The binder covered a mostly helical face of a Roseomonas histidine kinase (possibly just one domain of it), where a patch of methionine, leucine and valine lay beside a stretch of acidic and basic side chains. All structures and binding effects described here were predicted by computation, and none was measured.

Target: MRSSRRSRDEAGDTPPENLPGETSGSPPLAELSFLFSPVRHAANNLAMVLLMNLESAARVIPPTERGSRQIARALEAAEEYDRLMRSLLALTRSEQEVPLRASAYLQDLLPLLGLAAGRKLTLEAEGEPAELRVRRPALDAALLALMQDMPAGSPPVLRLRGTRLTPGFPVDAARQDALRAAGVTVEGSVLQLPTRAG

Starting antibody Fv: VH: EVQLVQSGAEVKKPGASVKVSCKASGFTSTSGHYHWVRQRPGQGLEWIGWINKNEYDLMFDPKFQGKARITVDASISTAYLELSRLRSDDTAVYYCSRSFLYYWGQGTLVTVSS VL: AVVMTQTPLSLPVTLGQPASISCKSSQSFLFDIGYLLVNWFQQRPGQSPKRLIYLLSNRDSGVPDRFSGSGSGTDFTLKISRVEAEDLGVYYCWQADSSPHTFGQGTKLEIK

Structure prediction before any mutation:
């Protein structure tokens, strides 16, 4: 089935990230990259359909009515599903450098970071709002890969002060290399997130 | 009661900036997108962009790139629209909205004149 | 960006008679079976917009049943079966199928 939206260029031509067990630029996931933009589009639209219907139902059903609690719970779940899917599918976009507030960027990625760590993570942010120049999804992938190394005994807390991220555990050499390739300056156990174009 | 209350009217000179606030109250959902919509005098509605409370989904109409900045302070349930390098054709009523344009603020008139 | 083209831009009416407003999108939408992300809005003079119809054909709570939305493909219609004085104002279609979300130009419903 050909979608009329396949010619829309939301994703561009950047190759998808390598996954465990894949060679660089190799199938099968790389060969399916033509689906990334159409799938993102469909997922976003289905989420809007769910949310519009659930919000509309929740507005008219009295709180004492049978089913009101189920609608409210379904709405909460649909909102979280939408957030998770948008975060995951953002990884399929062509690489681009965007200005984002550091706390907003990490909050956007936090559900995936938690899944990568196998932990429920908390982000503790301090100081003045600070802006990053984020190469997405390259930086996203580097941070996600790092989270796989979180020790079971480490506190599940990421600490952000301005643009400086403290993951709370040692960063090994391979992770440091990936982080630097994504524009991060590694200073011991502190990650200076990228703040400059380029 | 669900409400979106916007900051008051602003008068600005060309080249200045303005920051319009939109305080949400009475919403039961902790997530959801704030939309910003512009209406210039005698003209129709123009969608500017949206942001959710966690700022994970921020999007603009390209014609507002570099002109508009949308932010949210989730701790006080307030979204902001900041307009920079104001010109006379930025004179408009600016609306915030939530729940896919179901709830609307009262609008904020921004007037840009010499 | 998807362009939503409304016709007519001005619609003179006689109270008690039907009215019909057309909205056409510049491209087909992904969901054309019950999932068309097309909403309709009313703006009375001096007021904020009010959503009337969501997802093509669903009336919001408190919207009179004389309002109906329909359409398929690229062609969408808002109908008012019997125009009342309170219906006077400007009507907008809006799409959320594609980013950026876009409004039509508006149709001013006014007394003939």
């Amino acid at each position: 089935m050909r979608s009329s939206r396949r010619s829309r260029d939301e994703a561009g031509d950047t190759p998808p990230e390598n996954l465990p067990g894949e060679t660089s630029g190799s199938p099968p996931l790389a060969e399916l990259s033509f689906l990334f933009s159409p799938v993102r589009h469909a997922a976003n639209n289905l989420a809007m359909v769910l949310l519009m219907n659930l919000e509309s139902a929740a507005r008219v059903i009295p709180p004492t009515e049978r089913g009101s609690r189920q609608i409210a719970r379904a709405l909460e779940a649909a909102e979280e599903y939408d957030r998770l899917m948008r975060s995951l599918l953002a990884l399929t976009r062509s690489e681009q450098e965007v200005p984002l507030r550091a706390s907003a960027y990490l909050q956007d990625l936090l559900p995936l970071l938690g899944l990568a760590a196998g932990r429920k993570l908390t982000l503790e942010a301090e100081g003045e709002p600070a802006e990053l120049r984020v190469r997405r999804p390259a930086l996203d992938a580097a941070l996600l890969a790092l989270m796989q190394d979180m020790p079971a005994g480490s506190p599940p807390v990421l600490r952000l002060r301005g643009t400086r991220l403290t993951p709370g555990f040692p960063v090994d050499a391979a992770r440091q290399d990936a982080l630097r390739a994504a524009g991060v300056t590694v200073e011991g156990s502190v990650l200076q997130l990228p703040t400059r174009a380029g | 009661e669900v409400q979106l209350v916007q900051s008051g009217a602003e008068v600005k000179k060309p080249g200045a900036s303005v920051k319009v606030s939109c305080k949400a109250s009475g919403f039961t959902s902790t997530s959801g997108h704030y939309h910003w919509v512009r209406q210039r005098p005698g003209q129709g509605l123009e969608w500017i962009g949206w942001i959710n409370k966690n700022e994970y989904d921020l999007m603009f109409d390209p014609k507002f790139q570099g002109k508009a900045r949308i932010t949210v302070d989730a701790s006080i349930s307030t979204a902001y629209l900041e307009l920079s390098r104001l010109r006379s054709d930025d004179t408009a009523v600016y609306y915030c909205s939530r729940s896919f344009l179901y709830y609307w603020g009262q609008g904020t008139l921004v007037t840009v004149s010499s | 960006a998807v362009v939503m083209t409304q016709t007519p831009l001005s619609l003179p009416v006689t109270l008690g008679q039907p009215a019909s407003i057309s909205c056409k999108s510049s491209q087909s939408f992904l969901f054309d079976i019950g999932y068309l992300l097309v909403n309709w809005f009313q703006q009375r003079p001096g007021q904020s917009p009010k959503r009337l119809i969501y997802l093509l054909s669903n009336r919001d709570s408190g919207v009179p049943d004389r309002f109906s939305g329909s359409g398929s493909g690229t062609d969408f219609t808002l109908k008012i079966s019997r125009v009342e004085a309170e219906d006077l104002g400007v009507y907008y279609c809006w799409q959320a199928d594609s980013s950026p979300h876009t409004f039509g130009q508006g149709t001013k419903l006014e007394i003939k």

HC and LC mark the binder's heavy and light chains, each numbered sequentially; residues without a prefix belong to the target.

Trial 1 combined LC Tyr54Gly, in the framework, with LC Leu55Ile in CDR-L2, and scored far below the starting design. The tyrosine had rested against Met52 and Ser56, whereas glycine only grazed Met52. Isoleucine kept the leucine's contacts with Val49 and Met52, and the pose shifted. Losing the ring was the likelier cause, though neither change was tested alone.

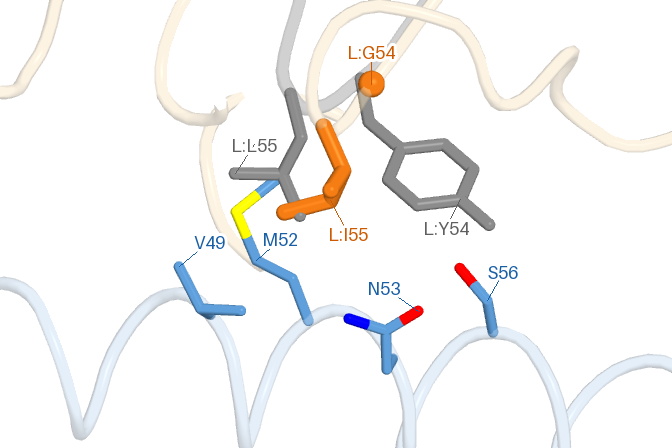
LC Tyr54Gly and LC Leu55Ile near Val49, Met52, Asn53 and Ser56, with old side chains gray, new ones orange and target residues blue. Throughout, dashed lines are the polar contacts of just the one model drawn; some don't hold up in repeat predictions, and the text doesn't count them.

Trial 2, HC Ser31Asp in CDR-H1 with LC Phe31Arg in CDR-L1, left the score about level. Aspartate lost the serine's hydrogen bond to Glu79, and arginine gave up the phenylalanine's packing against Ala42 and Leu46. Neither charge suited those partners, so the contacts did not explain the tolerance.

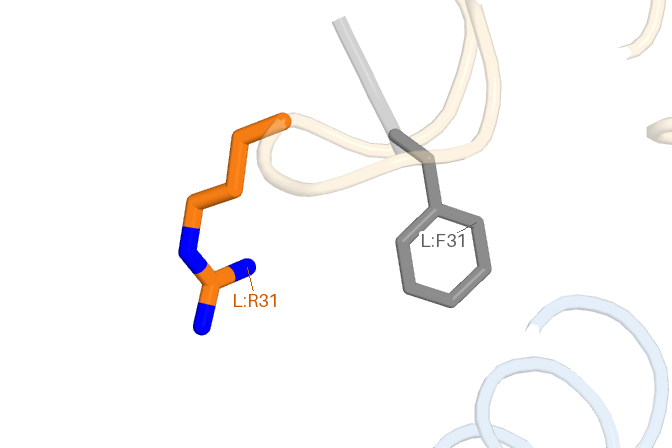
LC Phe31Arg, with the old binder laid onto the new pose and no target residue close enough to draw.

In trial 3, HC Ser29Tyr in CDR-H1 and LC Phe29Leu in CDR-L1 made little difference. Tyrosine traded a hydrogen bond to Glu79 for packing against Leu75, perhaps an even exchange. LC position 29 had no lasting target contact either way.

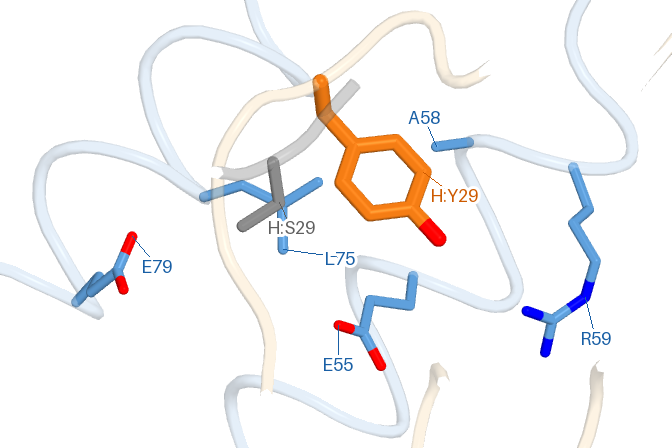
HC Ser29Tyr with target Glu55, Ala58, Arg59, Leu75 and Glu79.

With HC Asn54Ser in CDR-H2 and HC Phe100Arg in CDR-H3, trial 4 saw the modelled interface deteriorate. The phenylalanine had lain against Met48, Leu51, Met52 and target Glu55. Arginine still reached the hydrophobic residues and formed a salt bridge to the glutamate, while serine gained a hydrogen bond to Asp108. These polar gains may not have repaid the cost of putting charge on a greasy patch.

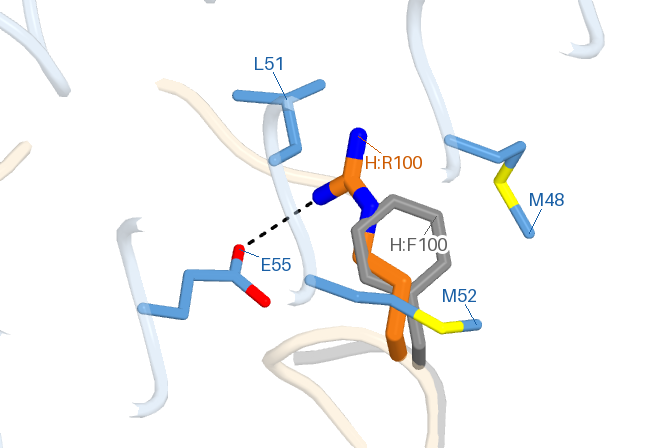
HC Phe100Arg with target Met48, Leu51, Met52 and Glu55.

Trial 5 paired HC Tyr102Gln in CDR-H3 with LC Leu30Tyr in CDR-L1 and scored below the working design. Glutamine only brushed Arg59, where the tyrosine had packed, and the new LC tyrosine lost the leucine's contact with His41. Aromatic rings make good partners for arginine, but either loss could have mattered.

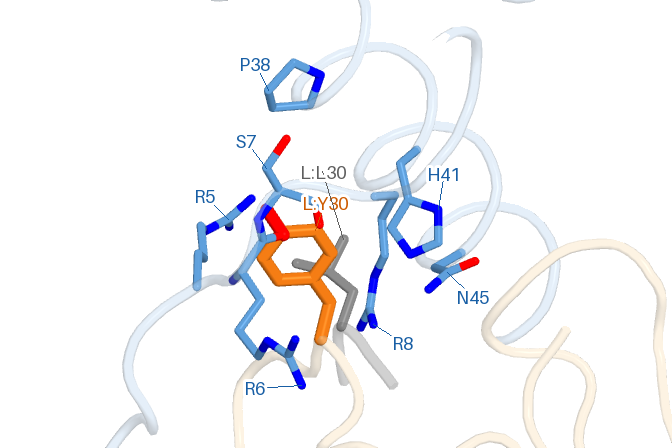
LC Leu30Tyr with Pro38, His41, Asn45 and target residues 5 to 8.

LC Phe29Glu in CDR-L1 and LC Ala96Ile in CDR-L3 gave an essentially unchanged score in trial 6. The glutamate stayed off the target. Isoleucine extended the alanine's Met48 contact to Met52, but LC Leu37 lost Met48 and HC Phe100 lost target Glu55, so the extra bulk may merely have redistributed the packing.

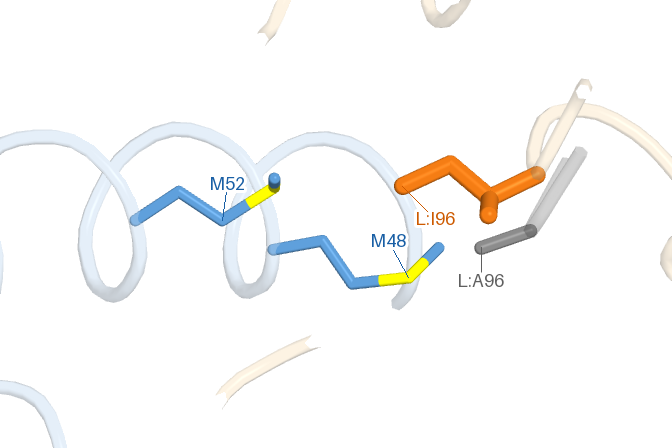
LC Ala96Ile beside Met48 and Met52.

Trial 7 made two CDR-L1 mutations, LC Gln27Asp and LC Tyr35Ile, and the modelled interface held steady. LC position 27 remained out of contact. Isoleucine covered Val49 as tyrosine had, suggesting that an aliphatic side chain could do that job too.

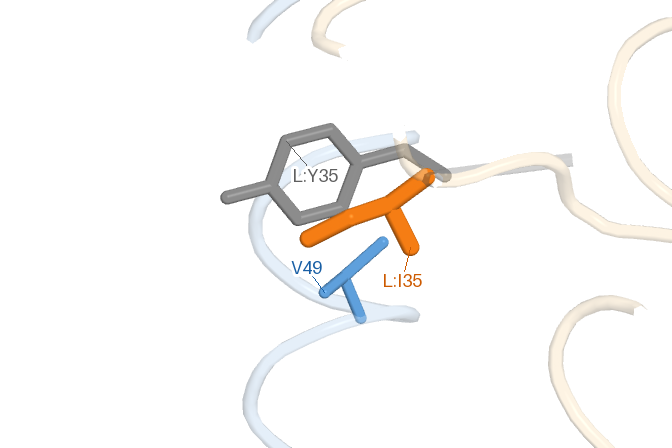
LC Tyr35Ile beside Val49.

Trial 8, HC Glu55Asp in CDR-H2 plus LC Ser98Arg in CDR-L3, scored about the same as the working design. The shorter acid lost the Arg101 salt bridge and the Ala104 contact, merely skimming Pro99 and Leu100. Arginine, like serine, hardly met His41. The bridge was apparently dispensable.

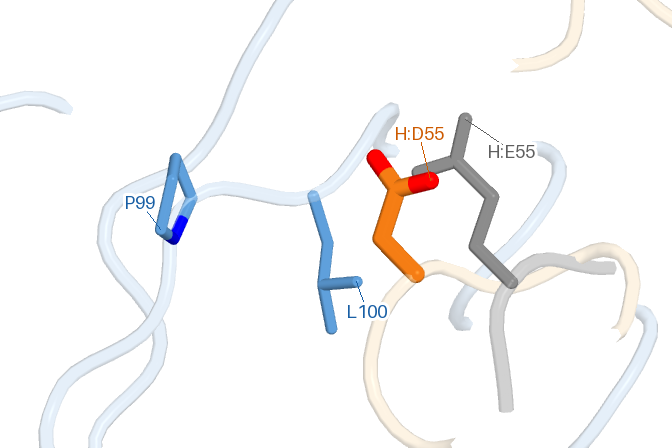
HC Glu55Asp near Pro99 and Leu100, with the old binder laid onto the new pose.

The score stayed much the same in trial 9, with HC Tyr56Arg in CDR-H2 and LC Ser28Arg in CDR-L1. The tyrosine had leaned on Arg83, Arg86 and Asp108; arginine kept only Asp108 and approached the like charge of Arg136. LC position 28 stayed clear of the target. The ring seemed to contribute little overall.

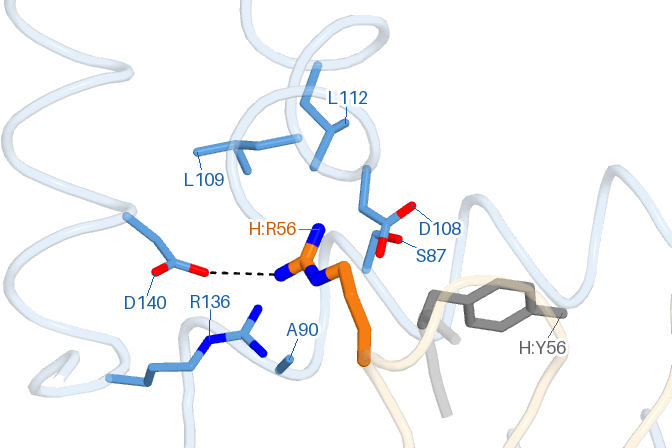
HC Tyr56Arg with surrounding target residues, including Asp108 and Arg136.

Trial 10 introduced HC His33Asn in CDR-H1 and HC Glu55Trp in CDR-H2, with no appreciable change in score. Asparagine lost the histidine's faint contact with Asp82. Tryptophan left Arg101 and Ala104 for Arg86, Ser87, Ala90 and Arg136 as the pose shifted, so new packing may have offset the lost salt bridge.

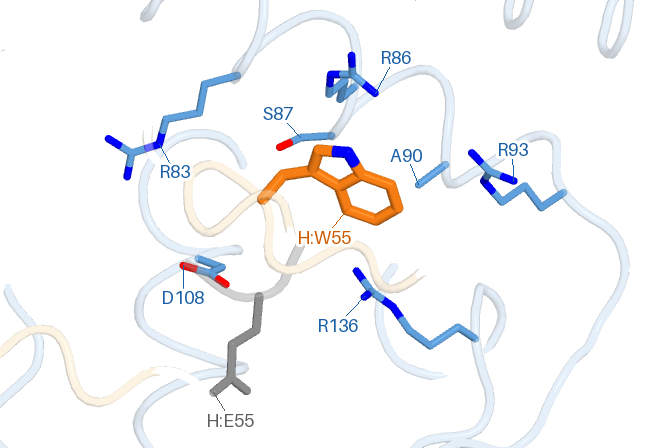
HC Glu55Trp near Arg86, Ser87, Ala90 and Arg136, with the old binder laid onto the new pose.

LC Leu37Tyr in CDR-L1 and LC Asp60Tyr in CDR-L2 put trial 11 far below the working design. The leucine had fitted against Asn45 and Met48, and the aspartate had sat at the fringe of Ser56 and Arg59. The variant could not be placed reliably on the target, so crowding by either larger ring remained only a guess.

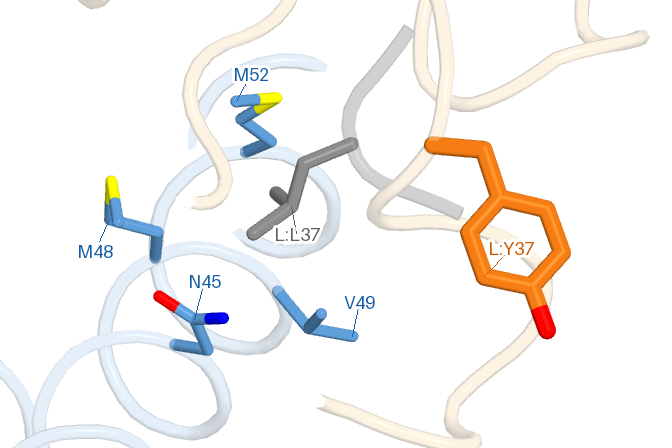
LC Leu37Tyr near Asn45, Met48, Val49 and Met52, with the variant laid onto the earlier design's pose.

In trial 12, two CDR-H2 mutations, HC Asn54His and HC Tyr56Lys, left the modelled interface neither better nor worse. Histidine lost the asparagine's marginal contacts with Arg83 and Ala104. Lysine gave up Arg86 and formed a salt bridge to Asp108, but lay against the positive Arg83, so attraction and repulsion may have cancelled.

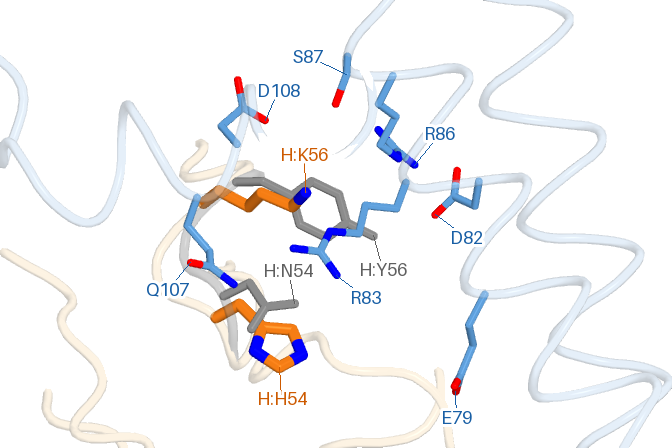
HC Asn54His and HC Tyr56Lys near Arg83, Arg86, Gln107 and Asp108.

Trial 13 joined HC Tyr102Gln to LC His101Leu in CDR-L3, and the modelled interface deteriorated sharply. Glutamine again lost the packing on Arg59, leucine lost the histidine's light touch on Met48, and the pose moved. Both variants with this glutamine had fared poorly, which implicated the missing tyrosine without isolating it.

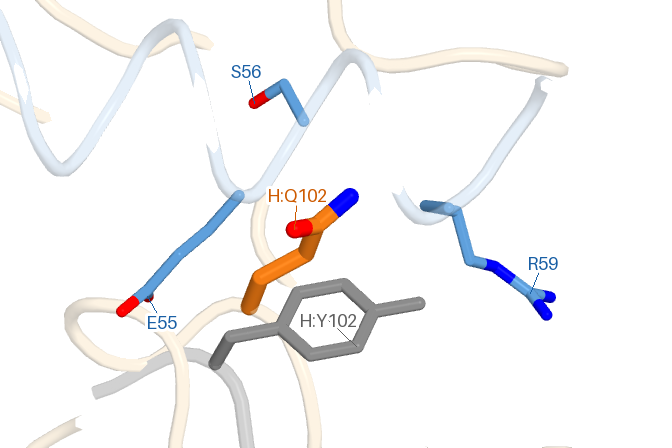
HC Tyr102Gln with target Glu55, Ser56 and Arg59.

Trial 14 combined HC Ser29Tyr with HC Tyr56Gly and scored above the working design. The new tyrosine exchanged the Glu79 hydrogen bond for packing against Ala72, Leu75 and Glu76. Glycine shed the old ring's contacts, only skirting Ala104 and Asp108. In the shifted pose, HC Glu55 hydrogen-bonded to Ser103, and the backbones of HC Asp57 and HC Ile70 to Asp108 and Arg101.

Removing bulk may have let CDR-H2 settle differently. HC Ser29Tyr had been neutral with another partner in trial 3, but the glycine was never tested alone. Both mutations entered the working design.

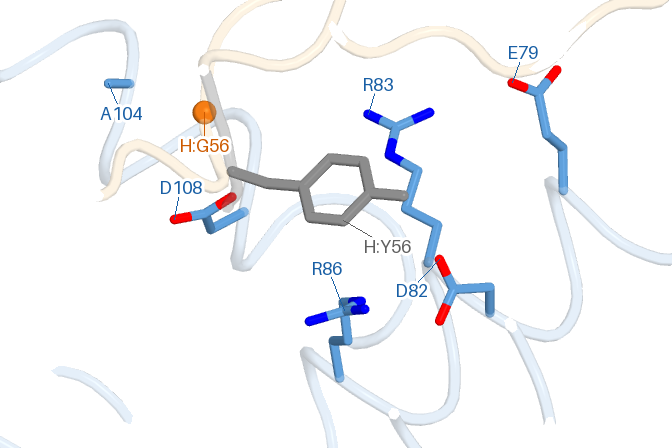
HC Tyr56Gly near Arg83, Arg86, Ala104 and Asp108.

Trial 15 added HC His33Arg and, in CDR-L1, LC Gly34Glu, and scored level with the new working design. Neither original residue had held a stable contact. Arginine bridged to Asp82 but came near the like-charged Arg86, while glutamate just reached the hydrophobic Val49. Several CDR-H2 contacts disappeared, possibly offsetting the bridge.

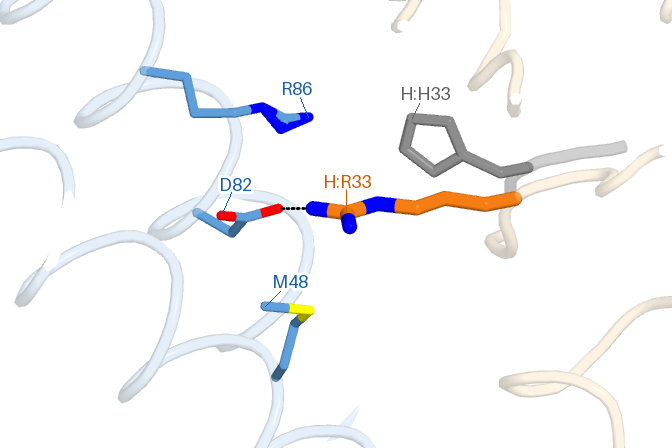
HC His33Arg with Met48, Asp82 and Arg86.

HC Tyr29His and LC Ala96Leu, in trial 16, had little net effect on the modelled interface. The smaller ring kept Leu75 but lost Ala72 and Glu76. Leucine packed against Met48 and Met52, where alanine had only brushed Asn45 and Met48. As in trial 6, enlarging LC position 96 added contact without an evident gain.

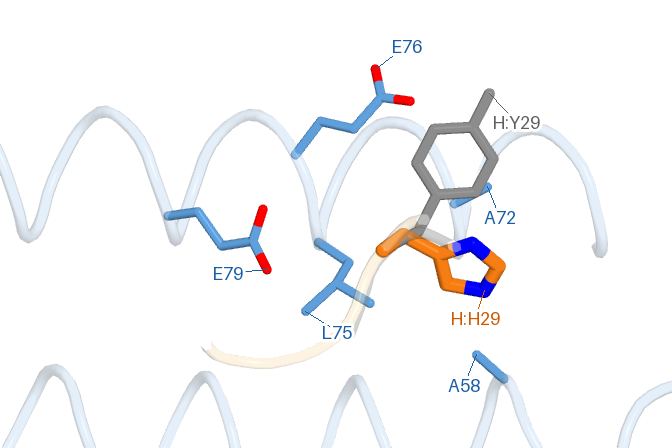
HC Tyr29His near Ala72, Leu75 and Glu76.

Trial 17 paired HC His33Arg with LC Ile33Thr in CDR-L1, and the modelled interface improved. Arginine again bridged to Asp82 near Arg86, and threonine settled against Leu46, whereas isoleucine had made no consistent contact. HC Asn54 gained a hydrogen bond to Gln107 and the HC Gly56 backbone one to Arg83, while the backbone bonds from trial 14 were lost. The same salt bridge had brought no net gain in trial 15, so the partner mutation seemed to matter. Both mutations were kept.

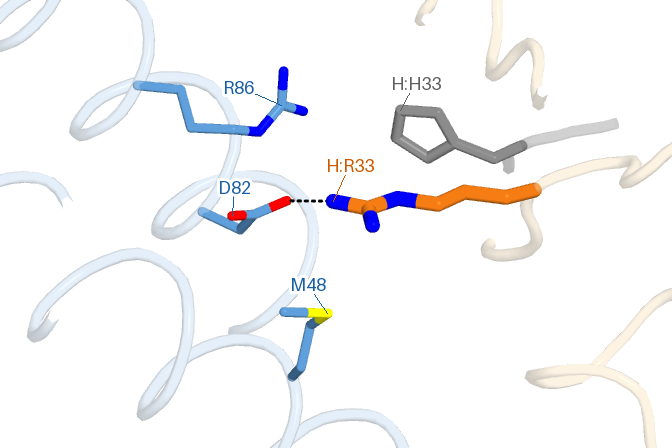
HC His33Arg alongside Met48, Asp82 and Arg86.

That variant was the best overall. It carried HC Ser29Tyr, HC His33Arg, HC Tyr56Gly and LC Ile33Thr, scored above the starting design, and had a confidently predicted interface.

Final design: VH: EVQLVQSGAEVKKPGASVKVSCKASGFTYTSGRYHWVRQRPGQGLEWIGWINKNEGDLMFDPKFQGKARITVDASISTAYLELSRLRSDDTAVYYCSRSFLYYWGQGTLVTVSS VL: AVVMTQTPLSLPVTLGQPASISCKSSQSFLFDTGYLLVNWFQQRPGQSPKRLIYLLSNRDSGVPDRFSGSGSGTDFTLKISRVEAEDLGVYYCWQADSSPHTFGQGTKLEIK

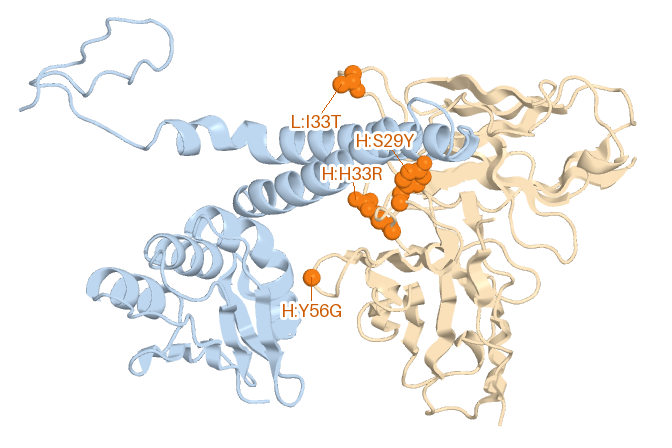
The final complex, with the target pale blue, the binder pale orange and side chains that differ from the start as orange spheres.

The predictions favored hydrophobic cover over Met48, Val49, Leu51 and Met52, supplied by HC Phe100, LC Leu37, LC Leu55 and a tyrosine or isoleucine at LC position 35. They also favored rings along that patch's edge, with LC Tyr54 at Ser56 and HC Tyr102 and HC Tyr103 at Arg59. LC Asp97 provided hydrogen bonds to His41 and Asn45.

Elsewhere, the preferred combinations placed a ring at HC position 29 against Leu75, glycine at HC position 56, arginine at HC position 33 opposite Asp82, and threonine at LC position 33 beside Leu46. HC Asp57 supplied an acid for Arg83 and Arg86.

Since every trial changed two residues, the cautions were inferences. The predictions disfavored variants that stripped the ring from LC Tyr54 or HC Tyr102, put charge at HC Phe100, or placed tyrosines at both LC positions 37 and 60. An extra salt bridge or more bulk was not reliably enough to raise predicted binding.